# Side-chain changes in a minibinder against a DUF2087 protein

The target is a DUF2087 domain-containing protein from *Lachnotalea glycerini*: MIQNYLDKDNKIFILPKKKNKRMQVYEYLIDKFEQDRIYTEKEVNIIINDNHSFNDLCLIRRELVDYKLFSRLDNGTCYKRT

The starting design, and first lead, is an 87-residue minibinder: MKLTKNEKLKELFQNTQHAVYLYEYLKKEGIEISKLFLKFLKSLSEEEQKEFNKEQEYFKKLSEKEKQVVYDDAKDIYKEFKKIVKN

Here is the predicted structure of the unmutated complex.
């Protein structure tokens, strides 16, 4: 199922319009992050950019937080997996 | 609470990628591009037009299998677009 949204290099090539399909993409993305590690926004951006091909970084990062797959820490510029 | 049709299209698309997907889907299907969609495309800023063109070039490089996934997603976008045109 997630394979439909991955190219031959295993990068996400579209962001689906419907939220249930989009959630599958985000669950795949969050698996690229370590569970007990704190990431800076720059580190998050690098990992997101390495795993998608369509350059929509800000939307993806915001939605990972909104869907509670990421938590923003008190300083506002660091993230960890929920 | 009255959104213009242009504002409704911006909400529908969320980003330039989805607008490109609808455009390419309509072209592939031979469906005439409505005046509303043409007006939306003409309303794009210079920066938004550059982004649209870049997403179009990205789409052209996709495999046929990948293009079909895009077309399937575009069907959902087109369904909602028709509701905006109808109203």
């Amino acid at each position: 199922m997630i394979q439909n949204y991955l190219d031959k290099d295993n990068k996400i090539f579209i962001l689906p319009k419907k939220k249930n399909k989009r959630m599958q993409v985000y669950e795949y993305l969050i698996d690229k992050f370590e569970q007990d590690r704190i990431y800076t926004e720059k580190e998050v951006n690098i990992i997101i950019n390495d795993n998608h091909s369509f350059n929509d970084l800000c939307l993806i990062r915001r939605e990972l937080v909104d869907y509670k797959l990421f938590s923003r820490l008190d300083n506002g510029t660091c993230y960890k997996r929920t | 609470m009255k959104l213009t049709k242009n504002e409704k299209l911006k909400e529908l698309f969320q980003n330039t990628q989805h607008a490109v997907y609808l455009y390419e889907y309509l072209k592939k299907e031979g469906i005439e591009i409505s005046k509303l969609f043409l007006k939306f495309l003409k309303s794009l800023s210079e920066e938004e037009q550059k982004e649209f063109n870049k997403e179009q070039e990205y789409f052209k490089k996709l495999s046929e299998k990948e293009k079909q996934v895009v077309y399937d997603d575009a069907k959902d976008i087109y369904k909602e677009f028709k509701k905006i045109v109808k109203n």

The site centers on a target loop running from nonpolar Phe13, Ile14, Leu15 and Pro16 to Lys17 and Lys18. A second target loop supplies Ser53, Phe54 and Asp56, while helices add the positive charges of Lys21, Arg22 and Arg62. Below, residues belong to the binder unless marked as the target's. Because the structures are modeled, every binding effect is a computed prediction rather than a measurement.

## 1. Positions 15, 17 and 66

Aspartate in place of Asn15, tyrosine in place of Gln17 and glutamine in place of Glu66 are together predicted to diminish binding. Originally, loop residue Asn15 hydrogen-bonds to target Asp56, Gln17 (helix 2) meets target Phe54, and Glu66 (helix 5) meets target Phe13. The mutant cannot be placed reliably, so repulsion between Asp15 and target Asp56 is only a possibility.

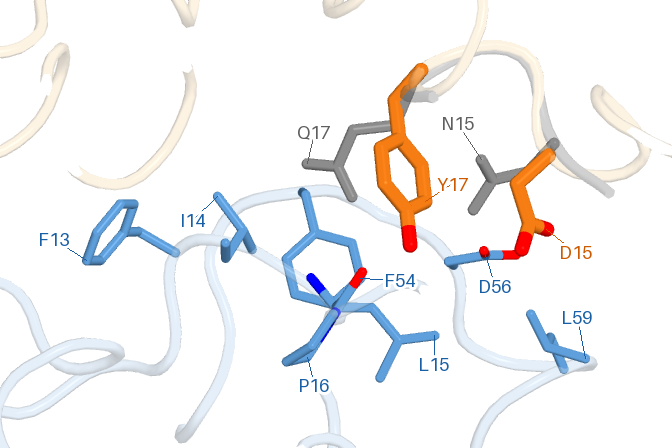
Tyr17 and Asp15, overlaid on the earlier pose near target Phe54 and Asp56, with old side chains gray, new ones orange and target residues blue. Throughout, dashed lines are the polar contacts of just the one model drawn; the discussion ignores those that don't recur across predictions.

## 2. Position 73

Asparagine in place of Asp73, in helix 5, leaves predicted binding about the same. The similarly sized amide still rests against target Ile14 and Pro16 and hydrogen-bonds to the backbone of target Lys17, suggesting that the charge is dispensable in this design. The substitution is not retained.

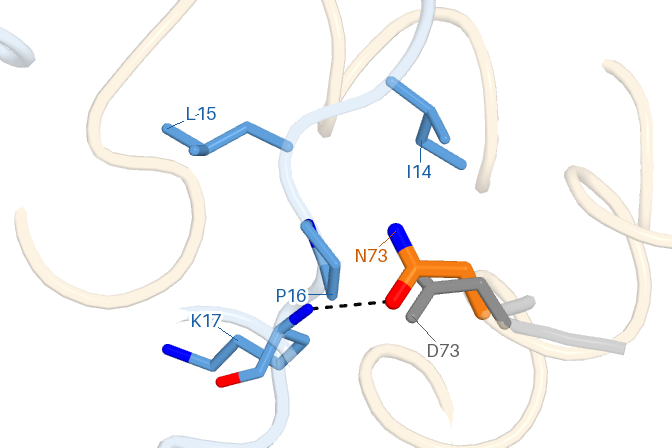
Asparagine in place of Asp73, beside target residues Ile14 to Lys17.

## 3. Positions 58, 66 and 77

Combining histidine in place of Tyr58, valine in place of Glu66 and threonine in place of Ile77 is predicted to diminish binding. In the current lead, Tyr58 (helix 4) hydrogen-bonds to the backbone of target Phe13, Glu66 touches that same residue, and Ile77 (helix 5) lies against target Lys17. Without a dependable model of the mutant complex, no single substitution can be blamed.

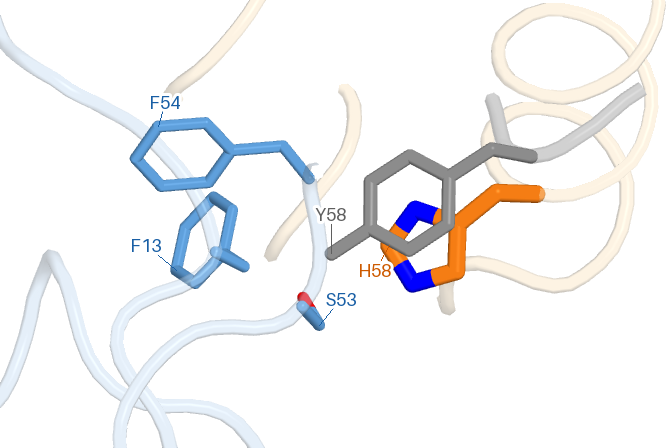
Histidine in place of Tyr58, with target Phe13, Ser53 and Phe54.

## 4. Positions 12, 55 and 70

This mutant has tyrosine in place of Leu12, alanine in place of Glu55 and arginine in place of Val70, a set predicted to diminish binding. The original residues, in helices 1, 4 and 5, only graze the target, at Lys17, Phe54 and the Phe13–Ile14 pair respectively. These marginal contacts do not explain the loss, and the mutant's placement is uncertain.

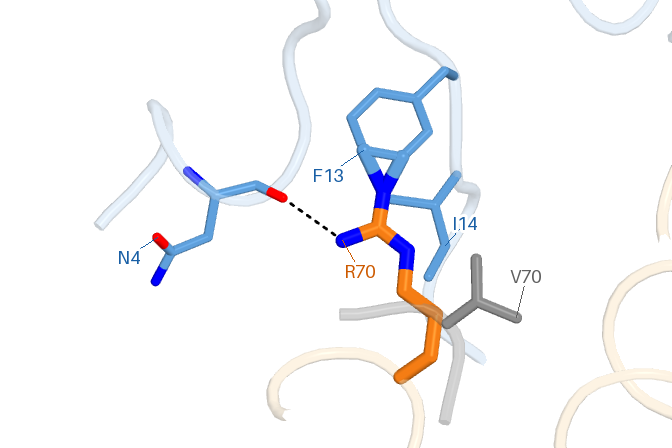
Arginine in place of Val70, with target Asn4, Phe13 and Ile14.

## 5. Positions 70 and 76

Lysine in place of Val70 and tryptophan in place of Asp76, both in helix 5, are predicted to diminish binding. Asp76 originally forms salt bridges with target Lys18 and Lys21. Added bulk and positive charge may suit this lysine-rich surface poorly, although no trustworthy pose supports the inference.

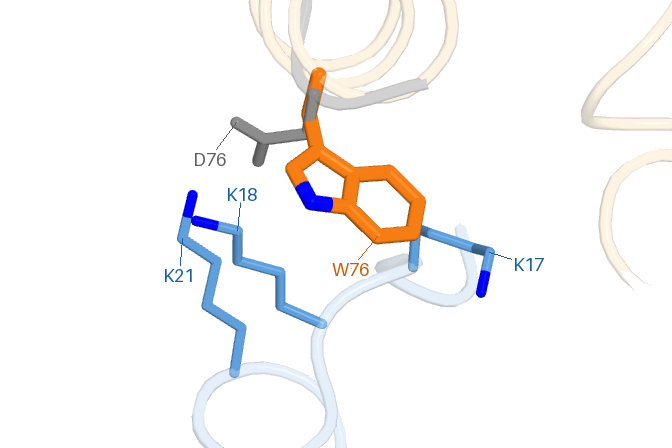
Tryptophan in place of Asp76, overlaid on the earlier pose near target Lys17, Lys18 and Lys21.

## 6. Position 66

With aspartate in place of Glu66, predicted binding hardly changes. The shorter side chain keeps contact with target Phe13 and no longer lies close to the like charge of target Asp7. That repulsion apparently costs little, and the starting design remains the current lead.

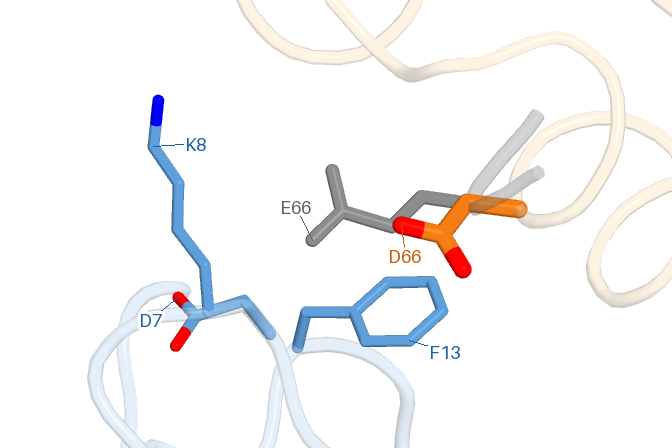
Aspartate in place of Glu66, with target Asp7, Lys8 and Phe13.

## 7. Positions 15 and 18

Lysine in place of Asn15 and aspartate in place of His18 have little net effect on predicted binding. His18, in helix 2, hydrogen-bonds to the backbone of target Leu15 and leans on target Lys17; Asp18 instead forms a salt bridge with that lysine. Meanwhile, Lys15 loses the bond to target Asp56 and approaches the like charge of target Arg22. Gains and losses may cancel, and neither substitution is kept.

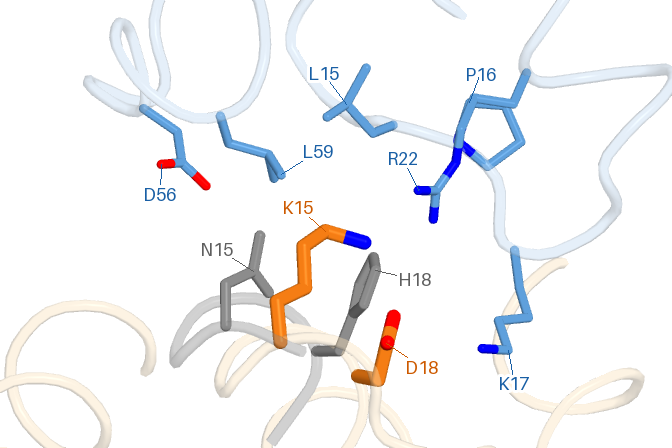
Lys15 and Asp18 replacing asparagine and histidine, near target Lys17, Arg22 and Asp56.

## 8. Positions 66 and 70

Glycine in place of Glu66 and alanine in place of Val70 leave predicted binding essentially level. Gly66 only brushes target Phe13, and Ala70 remains at the fringe of target Ile14. Neither original side chain appears essential, but the current lead stands.

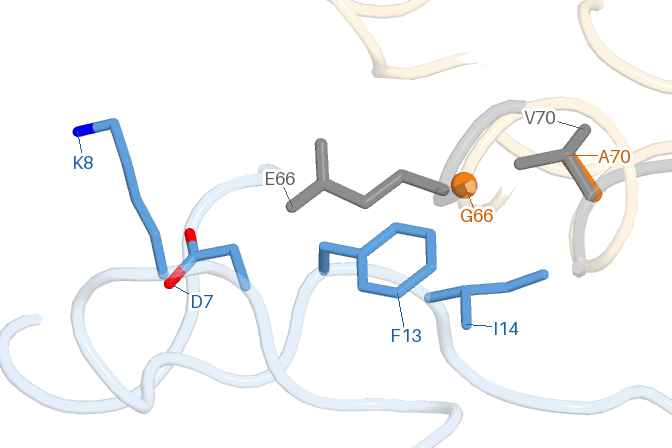
Gly66 and Ala70 replacing glutamate and valine, with target Asp7, Phe13 and Ile14.

## 9. Position 76

Proline in place of Asp76 is predicted to diminish binding. It cannot form aspartate's salt bridges, and no convincing bound arrangement emerges. Since proline lacks the backbone amide hydrogen that a helix uses, distortion of helix 5 is a plausible cause.

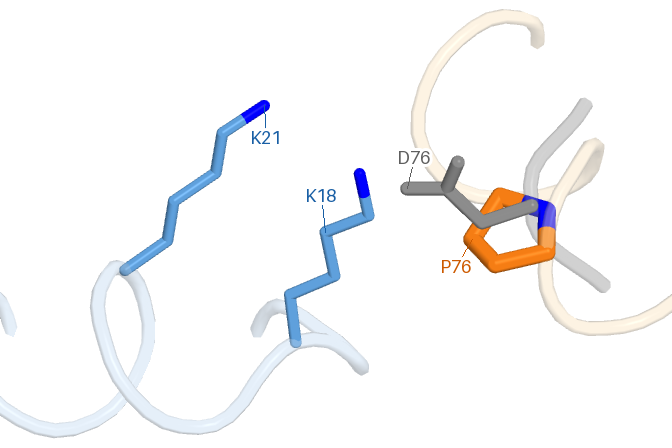
Proline in place of Asp76, with target Lys18 and Lys21.

## 10. Positions 12, 15 and 18

Phenylalanine in place of Leu12, serine in place of Asn15 and tyrosine in place of His18 are predicted to boost binding, and this mutant becomes the current lead. Where leucine scarcely reaches target Lys17, Phe12 rests against it and adds a backbone hydrogen bond. Tyr18 keeps histidine's contacts while also touching target Pro16 and bonding to its backbone. Ser15 loses the bond to target Asp56. The larger aromatic side chains may cover the loop better, although their contributions are not isolated.

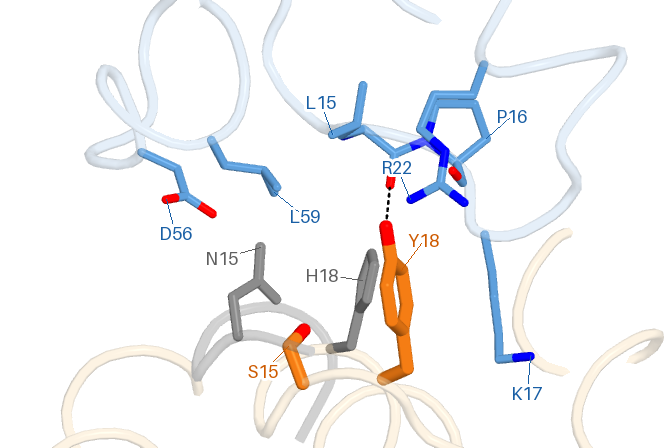
Tyr18 and Ser15 replacing histidine and asparagine, with target Leu15, Pro16, Lys17 and Asp56.

## 11. Position 76

Glutamate in place of Asp76 makes no appreciable difference to predicted binding and is not adopted. The longer side chain loses the salt bridges to target Lys18 and Lys21 and finds no stable partner. Those bridges therefore seem to contribute little, consistent with a structural explanation for proline's effect.

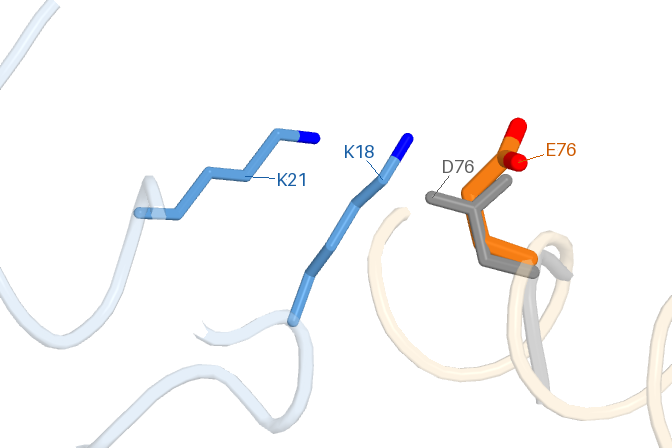
Glutamate in place of Asp76, with target Lys18 and Lys21.

## 12. Position 21

With isoleucine in place of Tyr21, in helix 2, predicted binding stays much the same. Isoleucine settles against target Ile14, which tyrosine only skims in the current lead, while hydrogen bonds elsewhere are both gained and lost. Closer nonpolar contact brings no evident advantage, and Tyr21 stays.

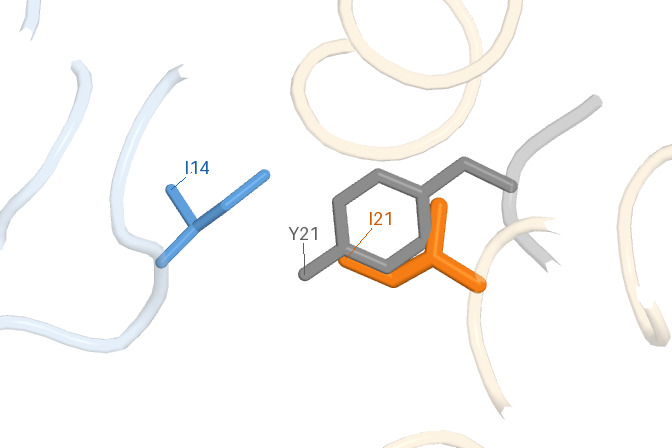
Isoleucine in place of Tyr21, beside target Ile14.

## 13. Position 21

Asparagine in place of Tyr21 is predicted to boost binding and joins the current lead. Like tyrosine, it makes scant contact with target Ile14, so the benefit is probably indirect. Gln14 gains a hydrogen bond to target Arg62, Ser15 to target Asp56, and Gln17 to the backbone of target Phe13, while Phe12 and Tyr18 lose some contacts. Of these gains, only the arginine bond is absent with isoleucine, making it a candidate explanation.

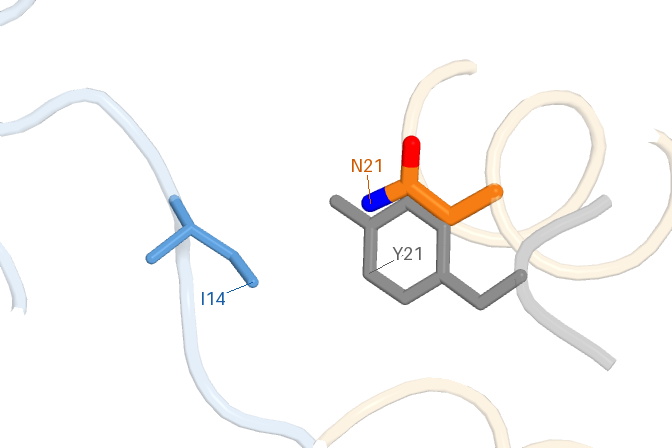
Asparagine in place of Tyr21, beside target Ile14.

## 14. Position 73

Asparagine in place of Asp73, now tested in the current lead, is predicted to diminish binding. Asn73 preserves aspartate's contacts and even adds a hydrogen bond to the backbone of target Leu15, so the contacts do not explain the decline. The same substitution is neutral in mutant 2, suggesting that its effect depends on the surrounding sequence.

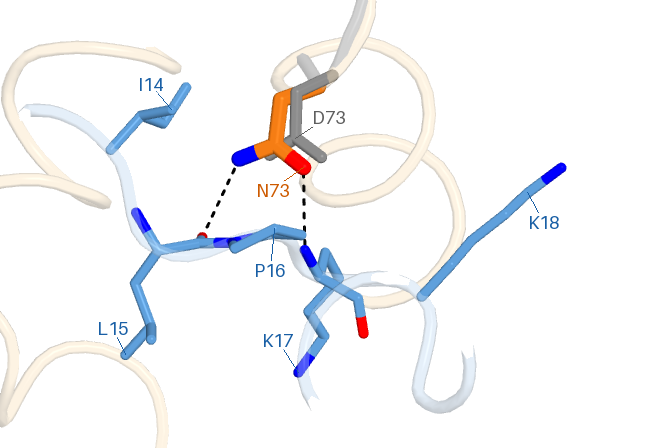
Asparagine in place of Asp73, beside target residues Ile14 to Lys18.

## 15. Positions 14 and 58

Glutamate in place of Gln14 and histidine in place of Tyr58 are predicted to boost binding greatly, and both carry forward. In helix 1, Glu14 turns a hydrogen bond with target Arg62 into a salt bridge, giving up contact with target Leu59. His58 retains tyrosine's contacts with target Phe13 and Ser53, reaches target Phe54 and adds a bond to the serine's backbone. Charge pairing and the smaller ring's fit may both help, but neither is isolated, and His58 also appears in the unfavorable mutant 3.

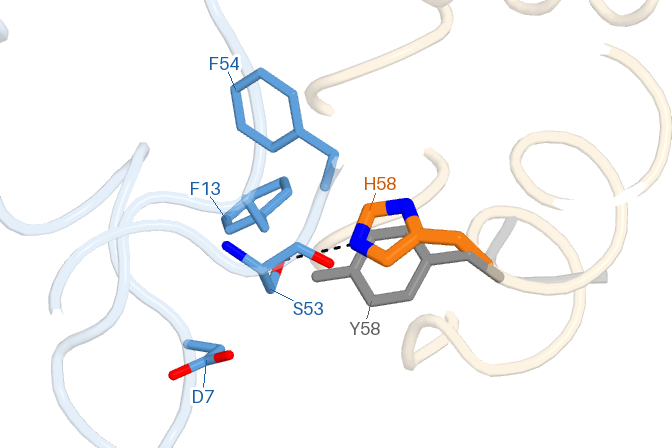
Histidine in place of Tyr58, with target Phe13, Ser53 and Phe54.

## 16. Positions 5, 18 and 69

Together, glutamate in place of Lys5, asparagine in place of Tyr18 and lysine in place of Val69 are predicted to diminish binding sharply. Position 5, in helix 1, has no lasting target contact either way. Asn18 loses tyrosine's hold on target Pro16 and Lys17. Lys69, in helix 5, keeps contact with target Phe13 but exchanges target Tyr5 for Asn4. Glu14 also shifts from target Arg62 to target Lys17 and Arg22. Lost aromatic and nonpolar packing may outweigh the new polar contacts.

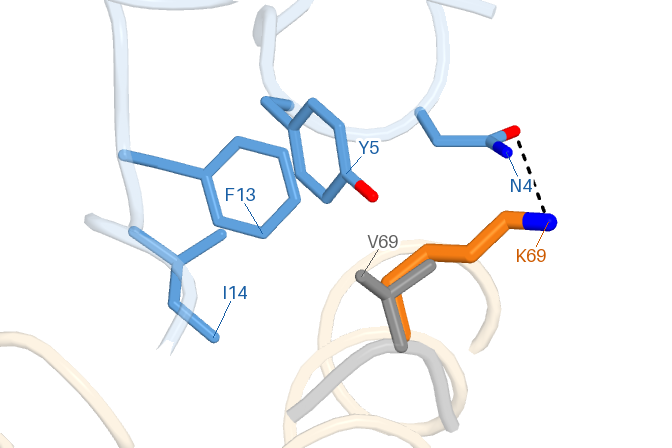
Lysine in place of Val69, with target Asn4, Tyr5, Phe13 and Ile14.

## The final design and the target's preferences

Mutant 15 is the best design overall and is predicted to bind far better than the start. It carries the new residues Phe12, Glu14, Ser15, Tyr18, Asn21 and His58: MKLTKNEKLKEFFESTQYAVNLYEYLKKEGIEISKLFLKFLKSLSEEEQKEFNKEQEHFKKLSEKEKQVVYDDAKDIYKEFKKIVKN

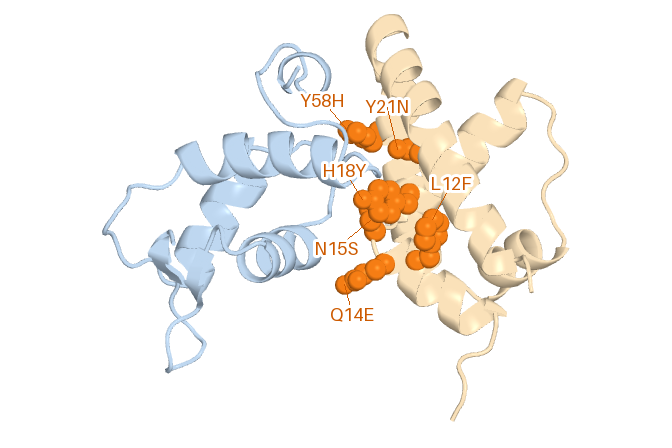
The final complex, with the target pale blue, the binder pale orange and side chains that differ from the start as orange spheres.

The predictions favor a binder that covers the target's Phe13–Lys17 loop and hydrogen-bonds to its backbone. Aromatic residues at 12 and 18 lie against target Lys17, Gln17 and Asp73 supply backbone bonds, and valines at 69 and 70 meet target Phe13 and Ile14. Alongside these, the predictions favor glutamate at 14 facing target Arg62, histidine at 58 beside target Ser53 and Phe54, a small neutral hydrogen-bonding residue at 15, and asparagine at 21. Only the last of these gains is shown by a single substitution.

Positions 66 and 76 tolerate some change, but the predictions argue against proline at 76 and against asparagine at 73 in the improved background. Less certainly, because the substitutions come in groups, they disfavor positive residues at 69 or 70, an acid at 15, and replacing the ring at 18 with asparagine.